A phenylalanine stood out from one helix of the target, a HEAT repeat domain-containing protein from a Thorarchaeota archaeon. Around it lay a hydrophobic patch edged with acidic side chains, and across that patch lay a two-helix minibinder of 64 residues. All the structures and effects on binding described here were computed, and none was measured.

The target sequence was: MVDELLREIKSEDQQVVLNAIDRLGILPDSDATSALTACLKDPRYMVRLFAAVQLGERKDPSAIPSLIESLHDSSLFVRQTAAGALENIGGPKALAAVKKAEAEGLLLDELPDGIILGPV

The binder started as: MREERRLRRDRRERNRALLIRLVRKAMRQMEKGFKRRKRKGGQEKFNELLDELLEALERELEEA

Backbone model:
């Protein structure tokens, strides 16, 4: 089952990938966390976004370093979901990283003039 | 013709259900941060962002 999903996340069809990401979120297999972490590097922002969501749902602390990197994603959507995922996983490292990203203006607390919210 | 329209509608409904499920998870995760801040304007901006995200994701999935 995980092996099939590992193939599907490599698909050029975004919908296949997103369906696999949804299923990876609830599998108890530790390879699912690794697969979702790999998805955080996908060039398609929707793949990165939902990989972060599912990593937060899994609450596996091993994803924390990769989610911290996602706090600097080019897409505001990905940054915001990475922060939500880190807060859902918890722990001092995750929460400190979210606070730092907030202080740097990377998240939706306040938008400087001229910033566009759209995805990249 | 009728069956083709039904199959296309069913696929769109499945894709939409997937999107809604994923967005709900994202909302729950982000809500903790917004509750800590308790800003009225922040909630409205968050809801606007989520509406834009849902629209963007629906467009991307229909094109794929």
């Amino acid at each position: 089952m995980v092996d099939e999903l590992l193939r599907e996340i490599k698909s050029e069809d975004q919908q296949v990938v997103l369906n696999a990401i949804d299923r990876l979120g609830i599998l108890p297999d530790s390879d699912a966390t690794s697969a979702l972490t790999a998805c955080l590097k996908d060039p398609r922002y929707m793949v990165r976004l939902f990989a972060a969501v599912q990593l937060g749902e899994r609450k596996d602390p091993s994803a924390i370093p990769s989610l911290i990197e996602s706090l600097h994603d080019s897409s505001l959507f990905v940054r915001q979901t990475a922060a939500g995922a880190l807060e859902n996983i918890g722990g001092p490292k995750a929460l400190a990283a979210v606070k730092k990203a907030e202080a740097e203006g990377l998240l939706l607390d306040e938008l400087p003039d001229g910033i566009i919210l759209g995805p990249v | 013709m009728r069956e083709e329209r039904r199959l296309r509608r069913d696929r769109r409904e499945r894709n939409r259900a997937l999107l809604i499920r994923l967005v709900r998870k994202a909302m729950r995760q982000m809500e903790k941060g917004f509750k800590r801040r308790k800003r009225k304007g922040g909630q409205e901006k968050f809801n606007e962002l989520l509406d834009e995200l849902l629209e963007a994701l629906e467009r991307e999935l229909e094109e794929a």

That phenylalanine, target Phe50, was covered by binder Leu19, Leu22 and Val23 from the first helix and Leu57 from the second. Each variant was built from, and compared with, the best design so far, the incumbent.

The first variant, L49I, was expected to bind about as well as the start. On the binder's second helix, leucine had touched target Phe77 and Leu108, whereas isoleucine reached only Phe77. The change in branching seemed tolerable, but it was not kept.

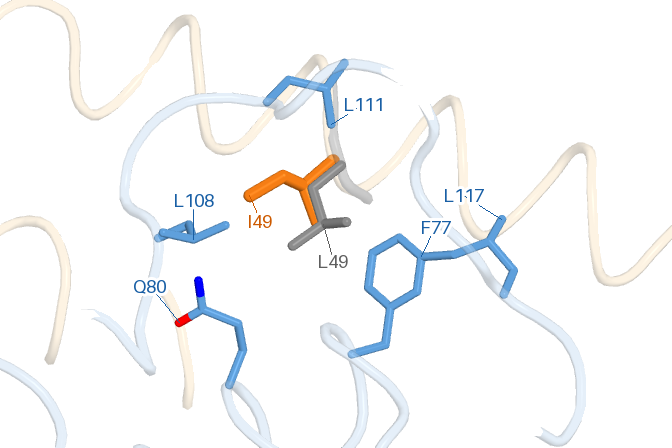
L49I is shown with the old side chain gray, the new one orange and target residues, including Phe77 and Leu108, blue. Throughout, dashed lines are the polar contacts of just the one model drawn; a bond that most other predictions lack is treated as absent in the text.

F46M likewise left predicted binding about the same and was set aside. Neither side chain at this second-helix position made steady contact with the target, although binder Lys45 picked up target Glu110.

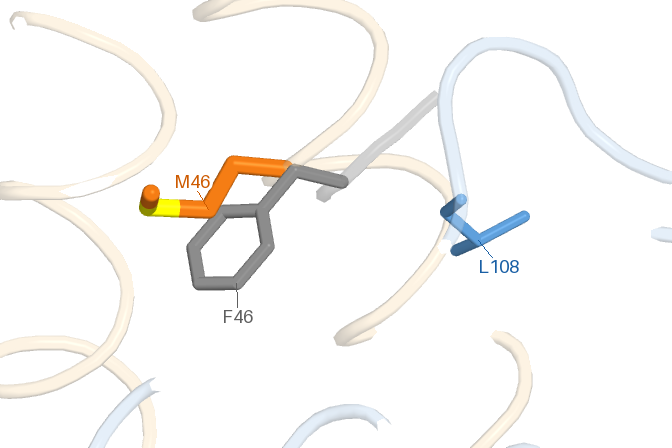
F46M appears beside target Leu108.

With L53N, the expected binding was again little changed. Leucine had rested against target Leu49 and Phe77. In a shifted pose, asparagine met target Ile116 and Leu117 and hydrogen-bonded to the latter's backbone. Binder Phe34 gained contacts while binder Lys25 and Arg28 lost salt bridges, perhaps an even trade. The incumbent stayed.

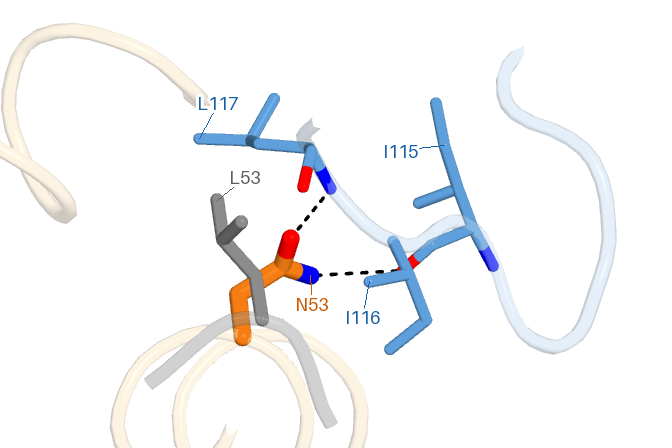
L53N is drawn with target Ile115, Ile116 and Leu117, the old binder laid onto the new pose.

L19I+L22F+Q29K+L53F was expected to be neither a stronger nor a weaker binder, and was not adopted. The pose moved, with binder Ile19 adding target Leu18, binder Phe22 adding target Val53, and binder Phe53 lying against target Phe77 and Leu117. Binder Lys29 formed a salt bridge with target Glu57 but gave up glutamine's hydrogen bond to the backbone of target Val53. Gains and losses may have cancelled.

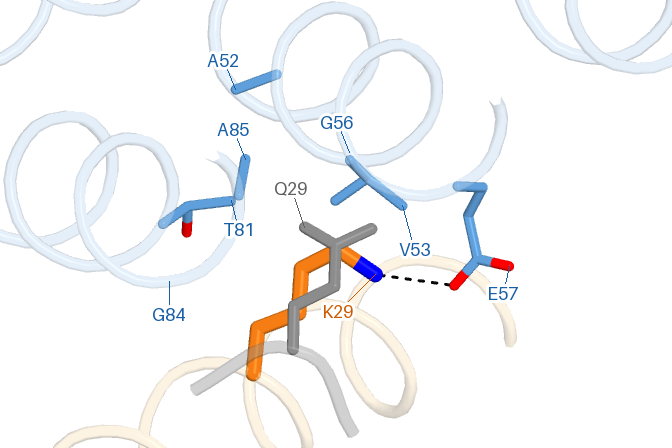
Q29K is shown among target residues including Val53, Gly56, Glu57 and Gly84.

L22Q was expected to be a weaker binder. Binder Leu22 had nestled against target Asp22, Phe50 and Gln54. The variant could not be placed reliably, but a polar amide was plausibly a poor cover for the aromatic ring.

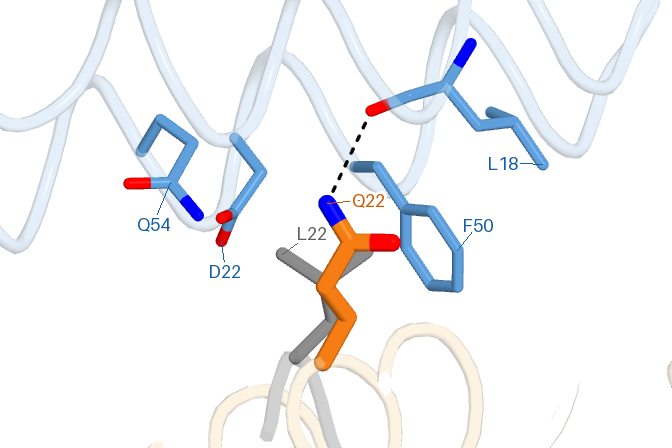
L22Q appears with target Leu18, Asp22, Phe50 and Gln54.

For L22G+R36P, the prediction was a far weaker binder, with no dependable pose. Glycine removed the side chain facing target Phe50, and proline removed the charge paired with target Glu87. Both also tend to destabilize helices, so either could have been responsible.

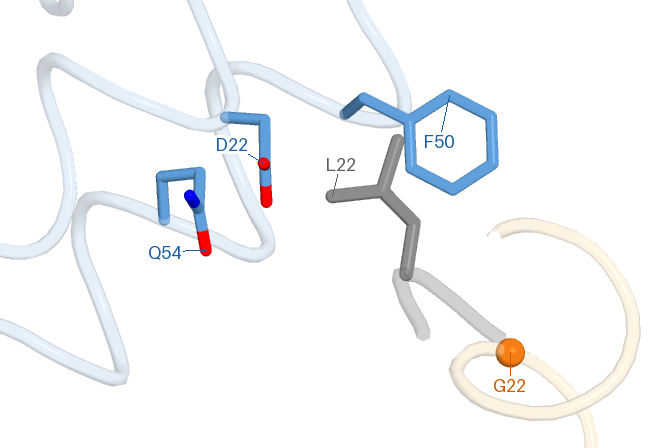
L22G is shown near target Asp22, Phe50 and Gln54, the variant laid onto the earlier design's pose.

N15E+Q29E gave a binder expected to be weaker, and its placement was uncertain. On the first helix, binder Asn15 had hydrogen-bonded to target Gln15, and binder Gln29 to target Glu57 and the Val53 backbone. Glutamate cannot donate hydrogen bonds as an amide does, and at position 29 it may have been repelled by target Glu57.

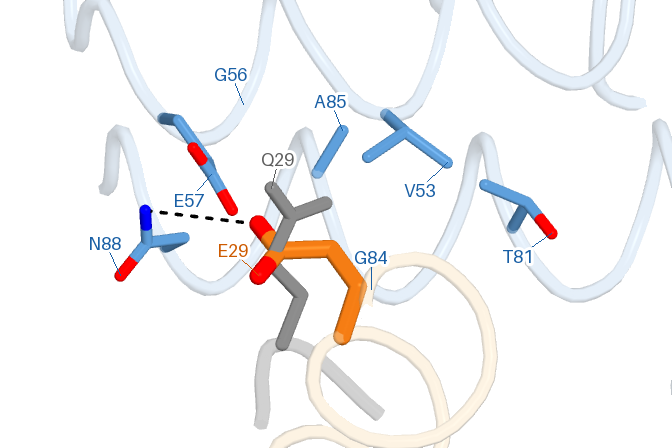
Q29E is drawn with target residues including Val53, Glu57 and Asn88.

A much weaker binder was expected from Q29E+K32A+R39K+L53N. Besides altering Gln29, it removed the side chain of binder Lys32, which had hydrogen-bonded to target Asn88, and changed binder Arg39, the partner of target Asp109. L53N alone had been neutral, which pointed toward the other substitutions, but no trustworthy pose was available to narrow the cause.

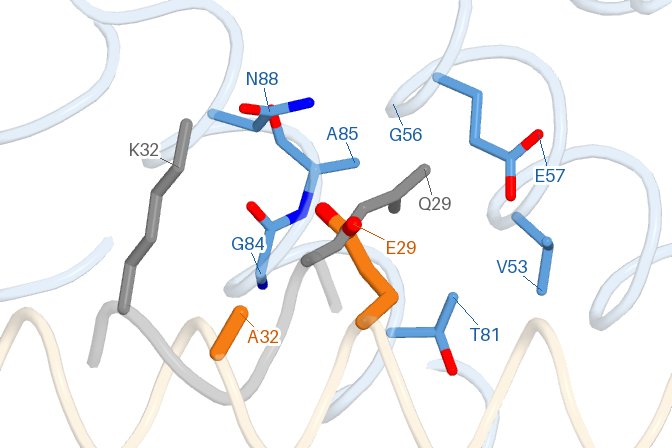
Q29E+K32A appears near target Val53, Glu57, Gly84 and Asn88.

L19M+K25N+F34L+R36H was also expected to bind more weakly, and its position on the target was unresolved. Binder Leu19 had touched target Phe50, while binder Phe34 had only grazed target Gln80. Binder Lys25 and Arg36 had formed salt bridges with target Asp22 and Glu87, so lost positive charge was one possible explanation.

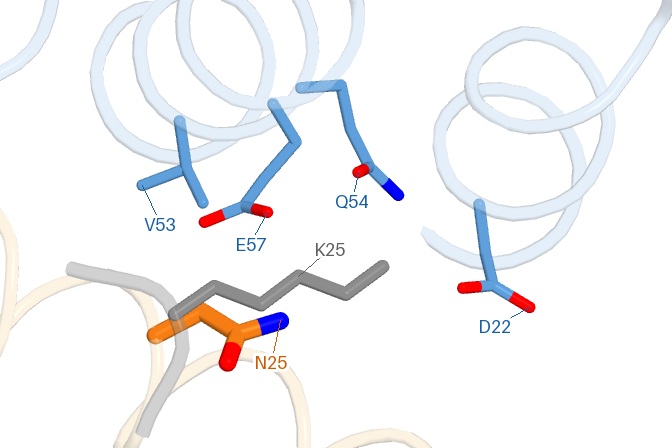
K25N is shown with target Asp22, Val53, Gln54 and Glu57.

G41I was expected to be a stronger binder and replaced the start as the incumbent. Glycine in the loop between the binder's helices had made no lasting contact, whereas isoleucine settled against Leu111 in a target loop. Binder Met30 also gained target Phe77, and binder Phe34 gained target Asp109 and Glu110. The added packing apparently outweighed the salt bridges lost by binder Lys25 and Arg28.

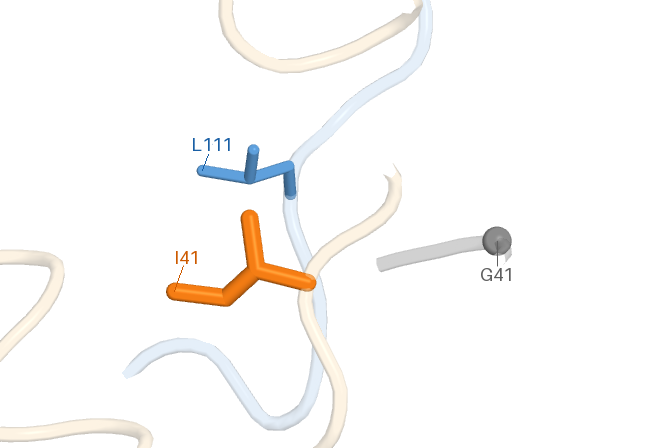
G41I appears beside target Leu111, the old binder laid onto the new pose.

G33R+L49F+E52A+A64Q was expected to be stronger still, and all four substitutions were carried forward. Where glycine had scarcely met target Glu87, binder Arg33 lay along target Glu87 and Leu107, formed a salt bridge with Glu102 and hydrogen-bonded to the Leu108 backbone. Arginine's long stem and charged tip suited that mixed surface.

Binder Leu49 had by then been touching target Leu111, Pro112, Gly114 and Ile115, and phenylalanine traded the last two for target Phe77. Binder Ala52 retained glutamate's contact with target Ile115. At the binder's previously unengaged end, Gln64 hydrogen-bonded to target Asp13 and the Gln14 backbone. No single substitution could be given the credit.

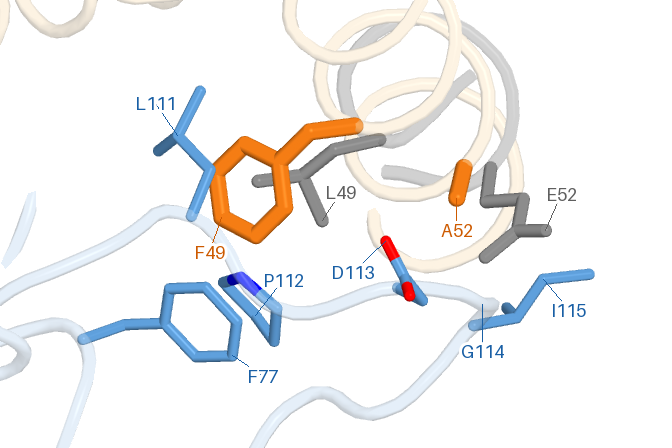
L49F+E52A is drawn with target residues including Phe77, Leu111, Pro112 and Ile115.

R11Y made for a weaker predicted binder and was dropped. In the incumbent, Arg11 on the first helix had a salt bridge to target Asp13 and a hydrogen bond to target Gln15. Tyrosine merely leaned on Gln15, and binder Leu22 and Ala26 lost contact with target Asp22 and Val53, respectively. The cost may have come from these losses together.

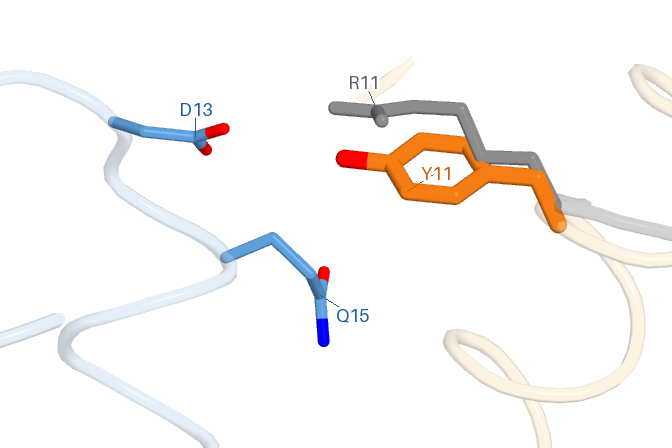
R11Y is shown beside target Asp13 and Gln15.

L18V was expected to be a stronger binder and became the incumbent. The shorter first-helix side chain kept target Asn19 and Asp22 but let go of target Leu18. Binder Asn15 moved its hydrogen bond from target Gln15 to Asn19, and binder Arg33 gained target Ala83. Valine may have let the helix seat better, though the contacts gave no clear explanation, especially as binder Arg11 lost its polar bonds here too.

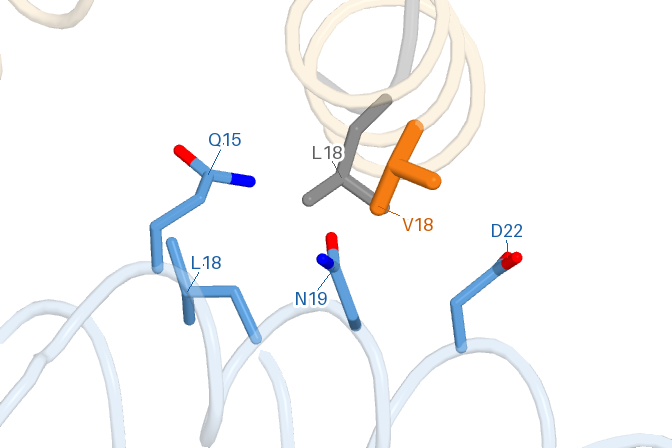
L18V appears with target Gln15, Leu18, Asn19 and Asp22.

V18R+Q29L+R33N+R39F was expected to be a far weaker binder. In an altered pose, binder Arg18 sat near the like charge of target Arg23. Binder Leu29 still touched target Val53 but could not make glutamine's hydrogen bonds. Binder Asn33 gave up salt bridges to target Glu87 and Glu102, and binder Phe39 gave up the one to target Asp109. Poorer polar matching probably contributed, though the individual effects could not be separated.

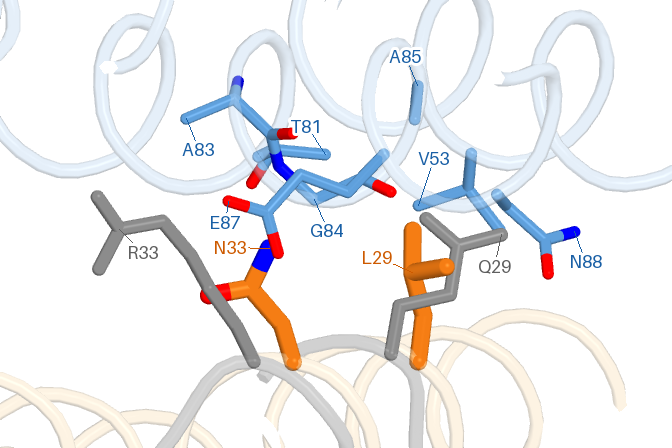
Q29L+R33N is shown among target residues including Val53, Gly84, Glu87 and Asn88.

L22I+K32E+R33E+R37E also yielded a much weaker expected binder, without a reliable pose. Binder Arg33 and Arg37 had both paired with target Glu87 and Glu102, while binder Lys32 had only brushed target Asn88. Reversing those charges presumably turned attraction into repulsion, obscuring any effect of isoleucine beside target Phe50.

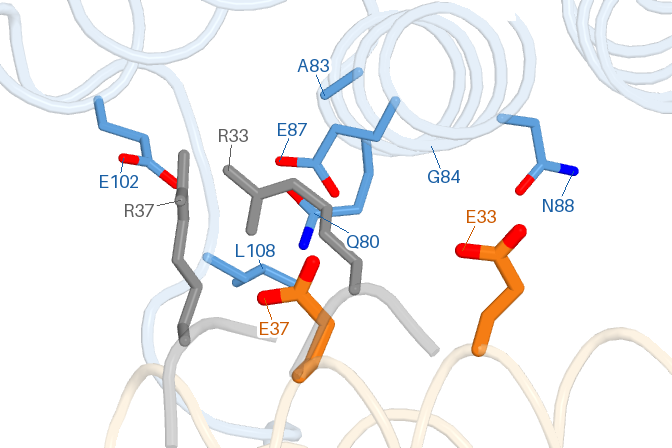
R33E+R37E appears near target Glu87, Glu102 and Leu108, the variant laid onto the earlier design's pose.

From R14A+G42S came a binder expected to be stronger, and both substitutions were kept. Neither position, one in the first helix and one in the loop, held steady contact with the target before or after. Binder Gln29 gained a hydrogen bond to the backbone of target Ala85, and binder Phe34 lost target Leu108. Any benefit was probably indirect.

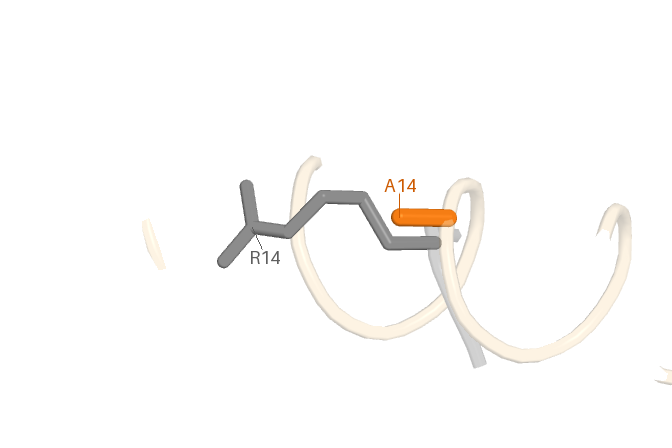
R14A is shown with no target residue close enough to be drawn.

E60D was expected to be a far weaker binder. On the second helix, binder Glu60 had hydrogen-bonded to target Tyr45 and rested against Tyr45 and Met46. Aspartate, with the same charge but one methylene fewer, retained only Met46. Binder Leu19 also lost target Phe50, and binder Gln29 lost target Gly84 and Ala85. Side-chain reach therefore seemed to matter here.

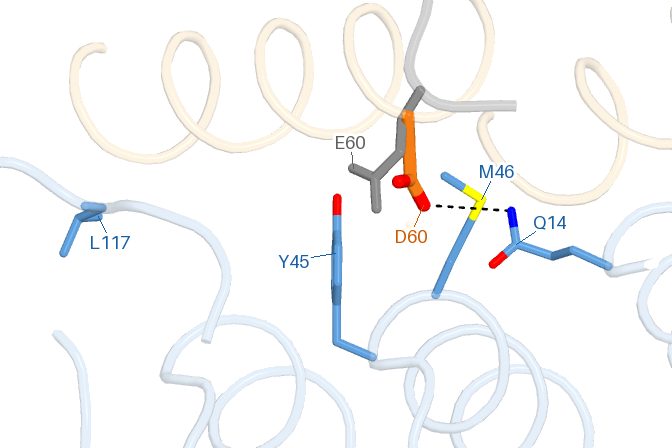
E60D is drawn with target Gln14, Tyr45, Met46 and Leu117.

The best design overall carried R14A+L18V+G33R+G41I+G42S+L49F+E52A+A64Q. It was expected to be a far stronger binder than the start, and its interface was modelled with confidence.

Its sequence was: MREERRLRRDRREANRAVLIRLVRKAMRQMEKRFKRRKRKISQEKFNEFLDALLEALERELEEQ

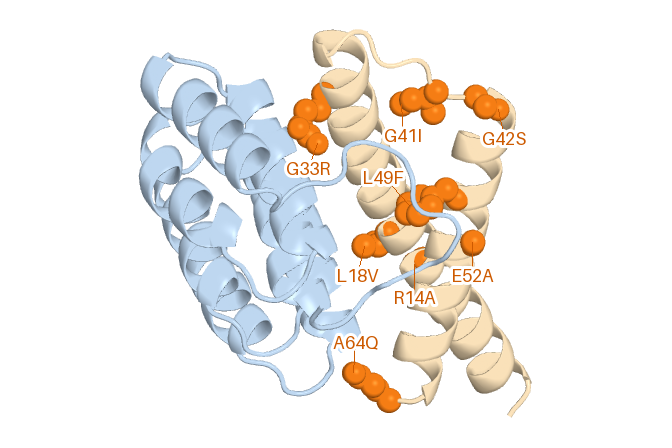
The whole final complex shows the target in pale blue, the binder in pale orange and the side chains that differ from the start as orange spheres.

What did this target want from a binder? The predictions favored hydrophobic cover for target Phe50 from binder positions 19, 22, 23 and 57, with a compact valine nearby at 18. They also favored nonpolar packing on target Leu111 and Phe77, supplied by binder Ile41 on the former and Phe49 on both. The best design offered arginines at 33, 36, 37 and 39 to the acidic stretch of target Glu87, Glu102 and Asp109. It also kept a hydrogen-bond donor at binder position 29 and, at 60, a glutamate long enough to reach target Tyr45.

The predictions argued against glutamine at binder position 22, tyrosine at 11 and a shorter acid at 60. With less certainty, since these came in combinations, they also disfavored glycine or proline in the first helix's contact face, arginine at 18, and acids at 29, 33 or 37, where the target was already negatively charged.